Biochemist: The target is the poly A polymerase head domain-containing protein from Liquorilactobacillus satsumensis.

Target sequence: MQYEKELITLVKRTPEFTEIFHILDSYQLGKALICGGALRDLVWNTLSKQPTSLLRGNIDVLYGDSAETYEQLLTRRALLGQCHSKYLWNLQNVVLNNSQTRQPFGKTPEEALTTLPETCSAVAITFEAGTFKILAPFGLQDLFNMEVHPTPRFIKDSDLLNQFKRRSALKGWEQRWPVTFFAD

Starting minibinder: MVKMTKEEKLEFEDEIERFLKDDPEEKEYARELLDLYEETKDKDEEAAQVFYDALNEEMAVAAVIMGWD

In silico complex, binder last:
């Protein structure tokens, strides 16, 4: 996969990722995916020669835990916030996000990754047996070319495409990075 | 007919605070929908369903926009 070695190198040079996975492991989340803004911002800050920091945005954590209730998720998030306040934890248990009354994200963390609004955000890392592994169902080209494209889910449905546009406007990424937006 | 569980209510309350913190008009709207659902859930199932569906739609959109960095 193009750019995979470059991304692994950036992740290895960012000691916060090892720290984050060690913290997550102590909450039985060691197999979770770290996705979204943490990796995207790391790449964009590096490419634009800006300081890198995982402290400015959320740490988006995708996992599946069929035994966890939402009350237990809130407790886990609160403990992370109290004991590891350095990071802004966003816990996303895909089992809890698949309620009949809400739009489903998928049945597994890997499937949920494909349903994110942007292809540049649909990038994740795992830490298994001391090794980082990249998941990028749409590749890394959009991310490394600084291009913001909707994922297939957000292209197929006019309401979701409108939400992608509203999100892009609200996030204001073009104020921080020389990104180009696509709505097709 | 949908009955909001205690767990679903906790989720809505958490999402309203986290996803709408910077949009006080939408935050108030979502809180009103939750309150209207709670006021009607045992007296008027049709009204309660309308408020639940509106709240669920509002928070599904908010989750897309603000649920990921």
């Amino acid at each position: 996969m193009q750019y995979e070695k470059e991304l692994i190198t950036l992740v290895k040079r960012t000691p916060e990722f090892t720290e984050i996975f060690h913290i997550l492991d102590s909450y039985q989340l060691g197999k979770a995916l770290i996705c979204g803004g943490a990796l995207r911002d790391l790449v964009w800050n590096t490419l634009s020669k800006q300081p890198t920091s995982l402290l400015r945005g959320n740490i988006d954590v995708l996992y599946g835990d069929s035994a966890e209730t939402y009350e237990q998720l809130l407790t886990r998030r609160a403990l992370l916030g109290q004991c590891h306040s350095k990071y802004l934890w966003n816990l996303q248990n895909v089992v809890l996000n698949n309620s009949q009354t809400r739009q489903p994200f998928g049945k597994t963390p890997e499937e949920a990754l494909t349903t994110l609004p942007e292809t540049c955000s649909a990038v994740a890392i795992t830490f298994e047996a001391g090794t980082f592994k990249i998941l990028a169902p749409f590749g890394l080209q959009d991310l490394f070319n600084m291009e913001v494209h909707p994922t297939p889910r957000f292209i197929k449905d006019s309401d979701l495409l409108n939400q992608f546009k509203r999100r892009s406007a609200l996030k204001g990424w073009e104020q921080r990075w020389p990104v180009t937006f696509f709505a097709d | 007919m949908v009955k909001m569980t205690k767990e679903e209510k906790l989720e809505f309350e958490d999402e309203i605070e986290r996803f709408l913190k910077d949009d006080p008009e939408e935050k108030e709207y979502a809180r009103e929908l939750l309150d209207l659902y709670e006021e009607t859930k045992d007296k008027d199932e049709e009204a309660a369903q309308v408020f639940y569906d509106a709240l669920n739609e509002e928070m599904a959109v908010a989750a897309v926009i603000m649920g990921w960095d």

Structural biologist: All the structures and binding effects here are computed, and confirming them would take experiments.

Biochemist: What does the binder mutant with Y52H and I65K do?

Structural biologist: Computed binding goes down, so the starting design stays. Position 52 has no steady contact either way. Binder I65, in helix 3, rests against target R166 and R167, with a backbone hydrogen bond to R167. Lysine trades these for contact with target L170 and puts positive charge near R166. Repulsion is plausible, though neither replacement is tried alone.

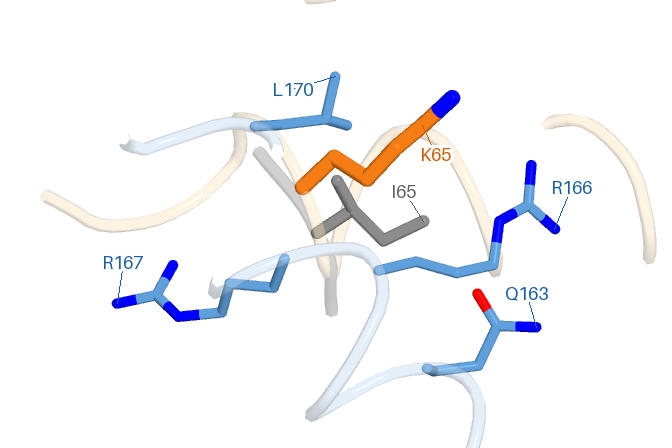
I65K beside target R166, R167 and L170, with the old side chain gray, the new one orange and target residues blue. In every panel, a dashed line is a polar contact in that particular model; the discussion ignores those that don't recur across predictions.

Biochemist: And D69F, at the binder's tail?

Structural biologist: It is predicted to diminish binding. D69 forms a salt bridge with target K171 and backbone hydrogen bonds to R40, D60 and R167. The mutant cannot be placed reliably, but an aromatic ring probably suits these polar surroundings poorly.

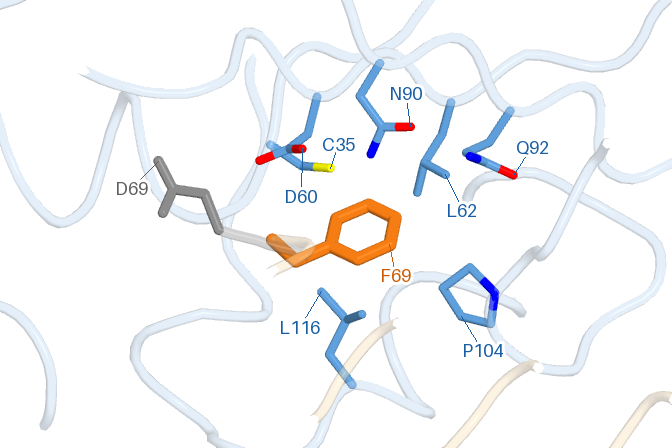
D69F with target D60, N90, Q92 and L116.

Biochemist: What about E7K, E11S, Y52D and N56A together?

Structural biologist: The modelled interface deteriorates sharply, leaving no dependable pose. In binder helix 1, E7 lies against target T69 and Y70, while E11 touches Y70 and pairs with R102. Binder positions 52 and 56 make little contact, so I suspect the helix 1 replacements, without being able to separate them.

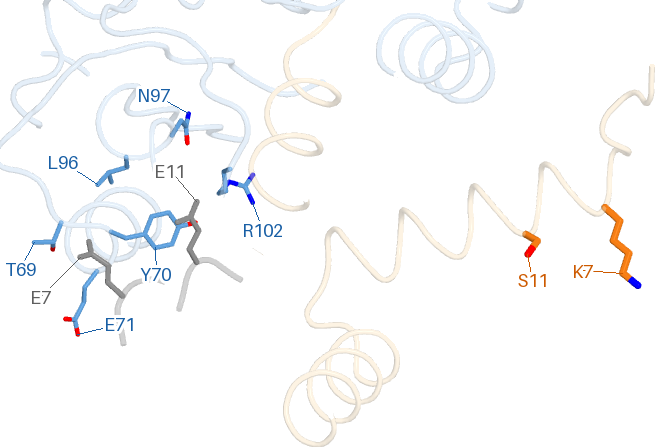
E7K and E11S laid onto the earlier pose, near target T69, Y70 and R102.

Biochemist: How does the mutant with E7Y, E11D, W68F and D69L fare?

Structural biologist: It is predicted to be very damaging, and its placement is uncertain. It alters both the helix 1 contacts with target Y70 and the tail, where binder W68 nestles against target residues including D60, L62 and L116. Disturbing both patches may be too much.

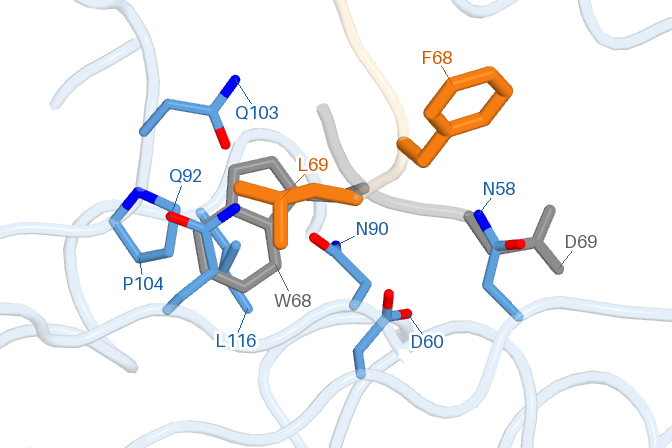
W68F and D69L with target N58, D60, Q92 and L116.

Biochemist: What happens with F12P?

Structural biologist: Computed binding drops steeply, and no trustworthy pose emerges. Binder F12 only grazes target R102, so lost contact explains little. Proline lacks the backbone NH a helix needs and probably distorts helix 1.

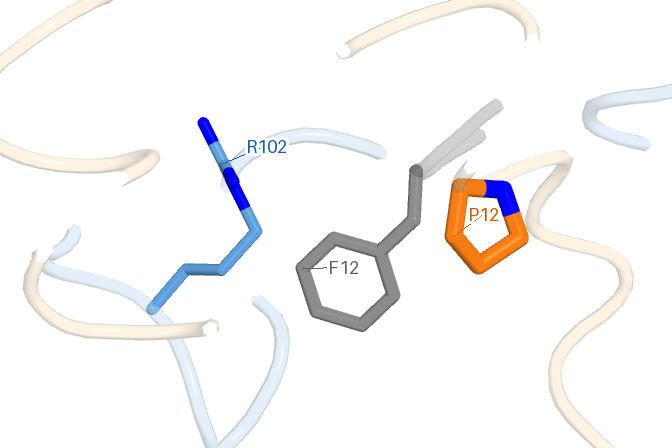
F12P laid onto the earlier pose, beside target R102.

Biochemist: And A63R, in helix 3?

Structural biologist: That is predicted to boost binding, and it becomes the best design so far. Alanine scarcely reaches target R102, whereas arginine lies against it. Binder E7 also gains a hydrogen bond to the backbone of target E71. The added contact may outweigh the repulsion between the arginines.

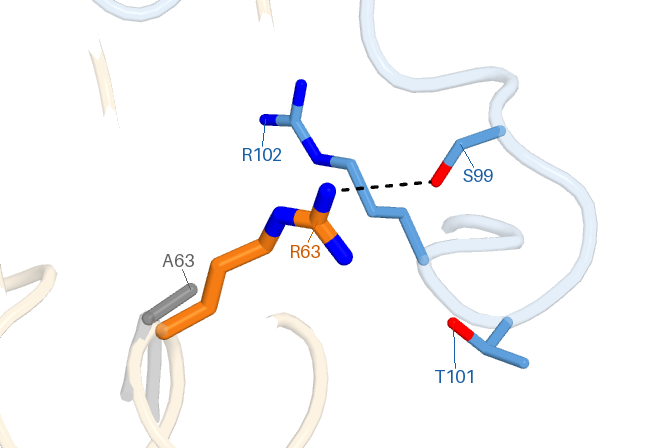
A63R with target S99, T101 and R102.

Biochemist: With R63 kept, what do E15Q and V61E do?

Structural biologist: They are predicted to be tolerated, with little change, and are not kept. Binder position 15 loses its salt bridge to target R102, while E61 gains one to target R166 and still touches Q163. Binder R63 and V64 gain contacts as W68 loses some, so the changes may cancel.

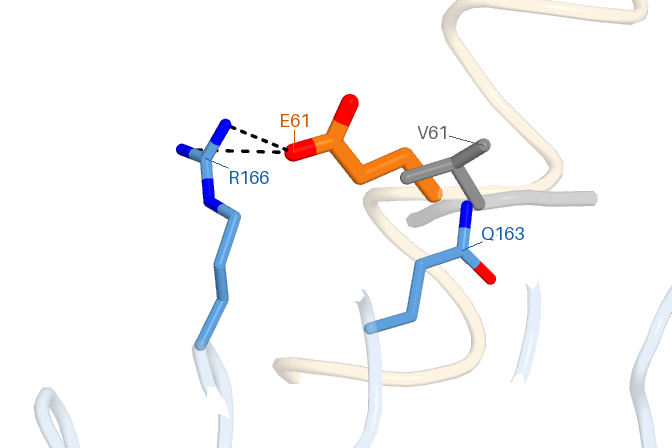
V61E with target Q163 and R166.

Biochemist: What about A60G?

Structural biologist: Computed binding is essentially unchanged, so alanine stays. It has no steady target contact, and glycine merely brushes target T101 and Q163, which suggests little is at stake here.

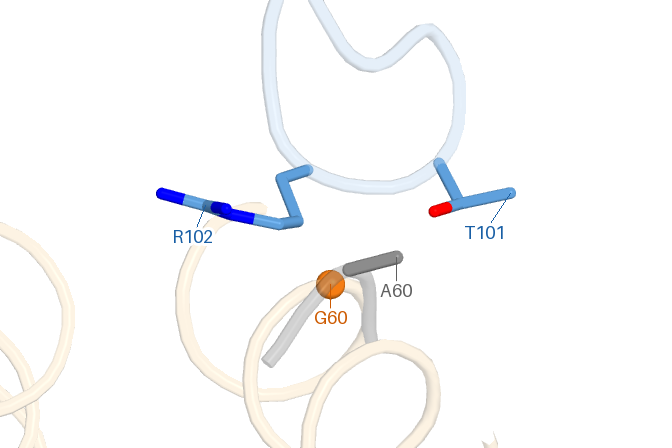
A60G near target T101 and R102.

Biochemist: How about N56Y with V61W?

Structural biologist: The modelled interface deteriorates. Binder N56 hardly meets target Q100, whereas tyrosine hydrogen bonds to it and touches Y70. Tryptophan exchanges target Q163 for Q103 and L160. The binder shifts, and its D23 pairs with target R166, but its E7 loses hold of target Y70 and E71. The bulky rings may gain contacts at the expense of that anchor.

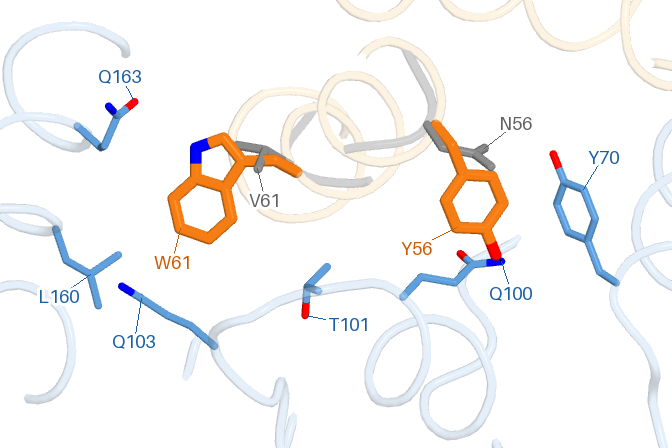
N56Y and V61W near target Y70, Q100, Q103 and L160, with the old binder laid onto the new pose.

Biochemist: And N56M alone?

Structural biologist: It is predicted to diminish binding. The faint contact with target Q100 disappears, although binder R63 gains contacts with target T101 and Q103. The contacts do not readily explain the decline.

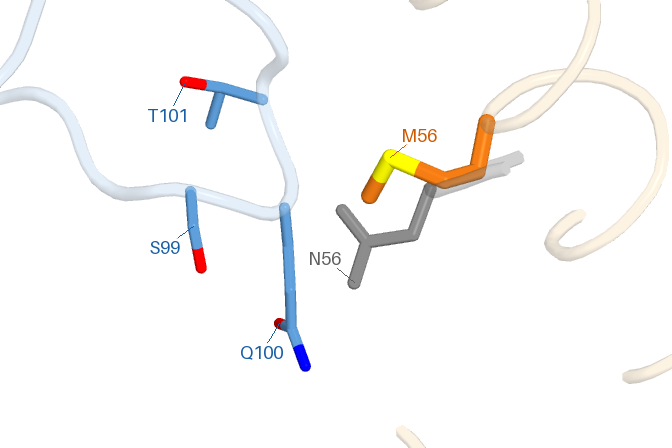
N56M with target S99, Q100 and T101.

Biochemist: What comes of E11A, D14L, E15Y and N56D?

Structural biologist: Computed binding falls a long way, with no reliable pose. Binder D14 had hydrogen bonded to target Y70 and paired with R77, while binder E11 and E15 paired with target R102. Removing these acids together probably undoes that polar network, though no single replacement can be blamed.

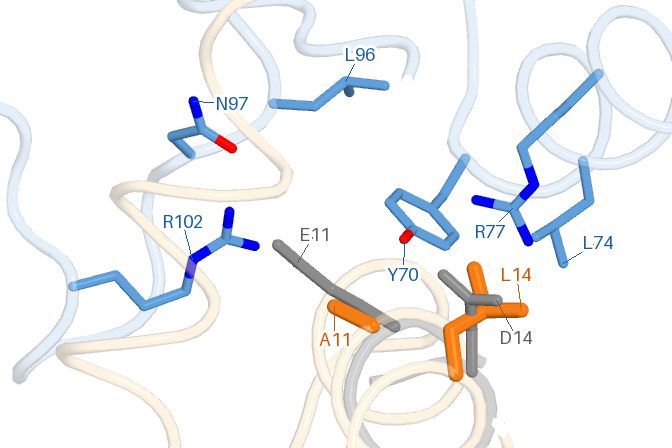
E11A and D14L laid onto the earlier pose, near target Y70, L74, R77 and R102.

Biochemist: What does R18A do?

Structural biologist: It is predicted to be severely damaging. Binder R18 leans on target R77 despite their like charges, and alanine makes no steady contact. Binder E7, D14 and G67 also lose contacts, the first two with target Y70 and the last with Q92. The long side chain seems to help seat helix 1.

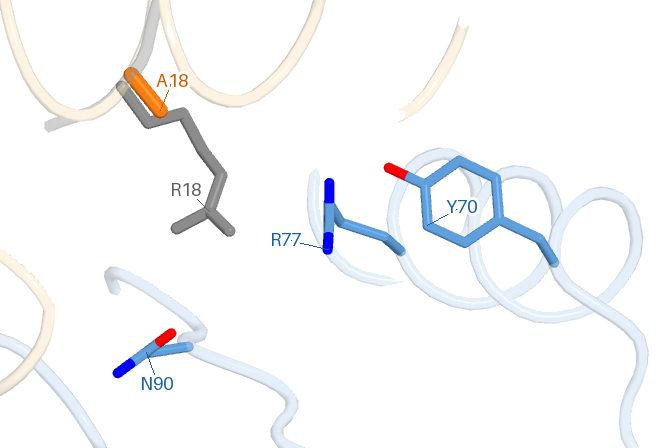
R18A with target Y70, R77 and N90.

Biochemist: And E11Q with W68I?

Structural biologist: The modelled interface improves, and both join R63 in the best design so far. Binder Q11 stays against target Y70 but loses the R102 salt bridge. The smaller I68 keeps target D60, L116 and a backbone hydrogen bond to R167, giving up tryptophan's other contacts. Elsewhere, binder R18 and N56 gain hydrogen bonds to target N90 and N98, respectively, and binder E57 pairs with R102. That resettling may explain the gain, which cannot be assigned to either replacement.

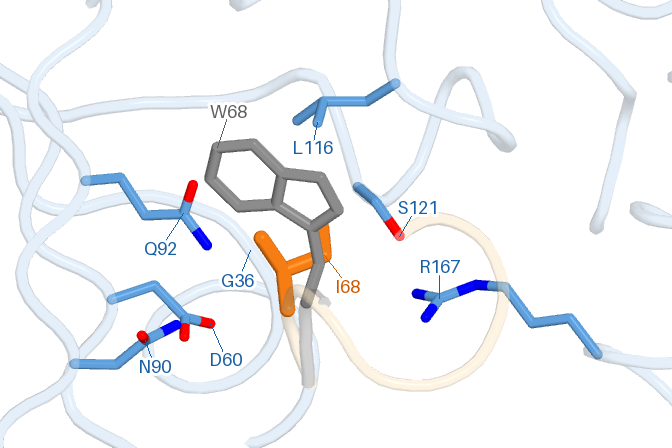
W68I with target D60, Q92, L116 and R167.

Biochemist: On that background, what about E15Q and I65L?

Structural biologist: Computed binding holds about level, so neither is adopted. Either residue at binder position 15 only skims target Y70. Leucine preserves packing against target R166 and R167 and adds L170, but loses the backbone hydrogen bond to R167, perhaps an even trade.

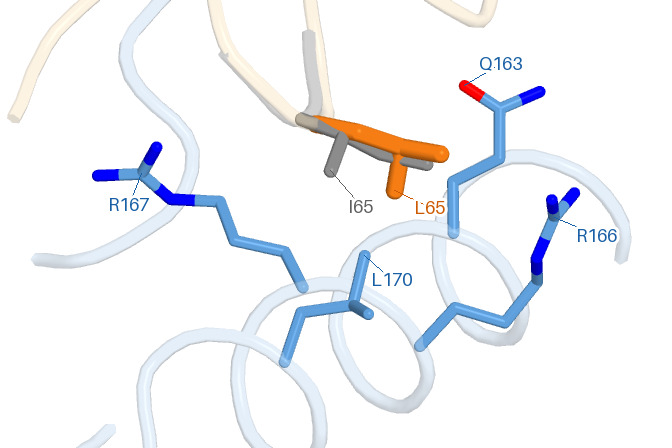
I65L with target R166, R167 and L170.

Biochemist: What if E7D and N56S accompany E15Q and I65L?

Structural biologist: That mutant is predicted to be advantageous, and all four are kept. Binder D7 hydrogen bonds to the backbones of target Y70 and E71, without glutamate's close approach to E71's negative charge. S56 retains a bond to the backbone of target Q100, and binder Q15, E8 and Q11 gain hydrogen bonds to Q100. Binder L65 reaches target L170 while keeping the R167 bond. Salt bridges to target R102 and K171 are lost from binder E57 and D69. Since E15Q with I65L was neutral, E7D or N56S probably matters, possibly in combination with them.

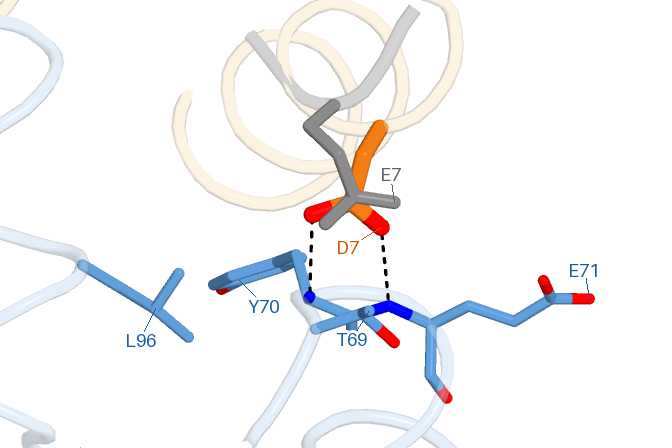
E7D with target T69, Y70 and E71.

Biochemist: Which design is best overall?

Structural biologist: That last one, carrying E7D, E11Q, E15Q, N56S, A63R, I65L and W68I. Its predicted binding is far better than the starting design's, and its interface is modelled with confidence.

Final sequence: MVKMTKDEKLQFEDQIERFLKDDPEEKEYARELLDLYEETKDKDEEAAQVFYDALSEEMAVARVLMGID

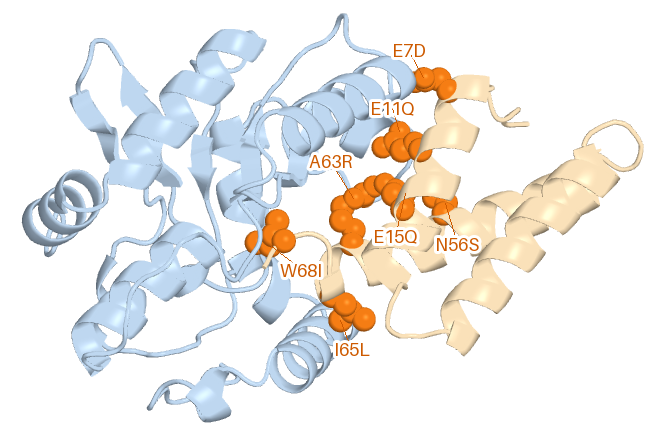
The whole final complex, with the target pale blue, the binder pale orange and side chains that differ from the start as orange spheres.

Biochemist: So what does this target want from a binder?

Structural biologist: The predictions favor an intact helix 1 with short acids at 7 and 14, the first meeting the backbone of target Y70 and E71, the second Y70 and R77. They favor arginine at binder positions 18 and 63, each supported by a single replacement, even near the target's own arginines. In the final model, R63 lies against target N97 and F105. Neutral polar residues at binder positions 11, 15 and 56 suit target Q100, though that evidence comes from combined replacements.

Toward the tail, they favor aliphatic side chains: binder V61 on target Q163, V64 on F154, L65 along R166, R167 and L170, and I68 against D60 and L116. Aspartate is preferred to phenylalanine at 69. They argue against proline at 12, trimming R18 and methionine at 56. Less certainly, they disfavor lysine at 65, large rings at 56 and 61 together, and swapping several of helix 1's acids for hydrophobic residues.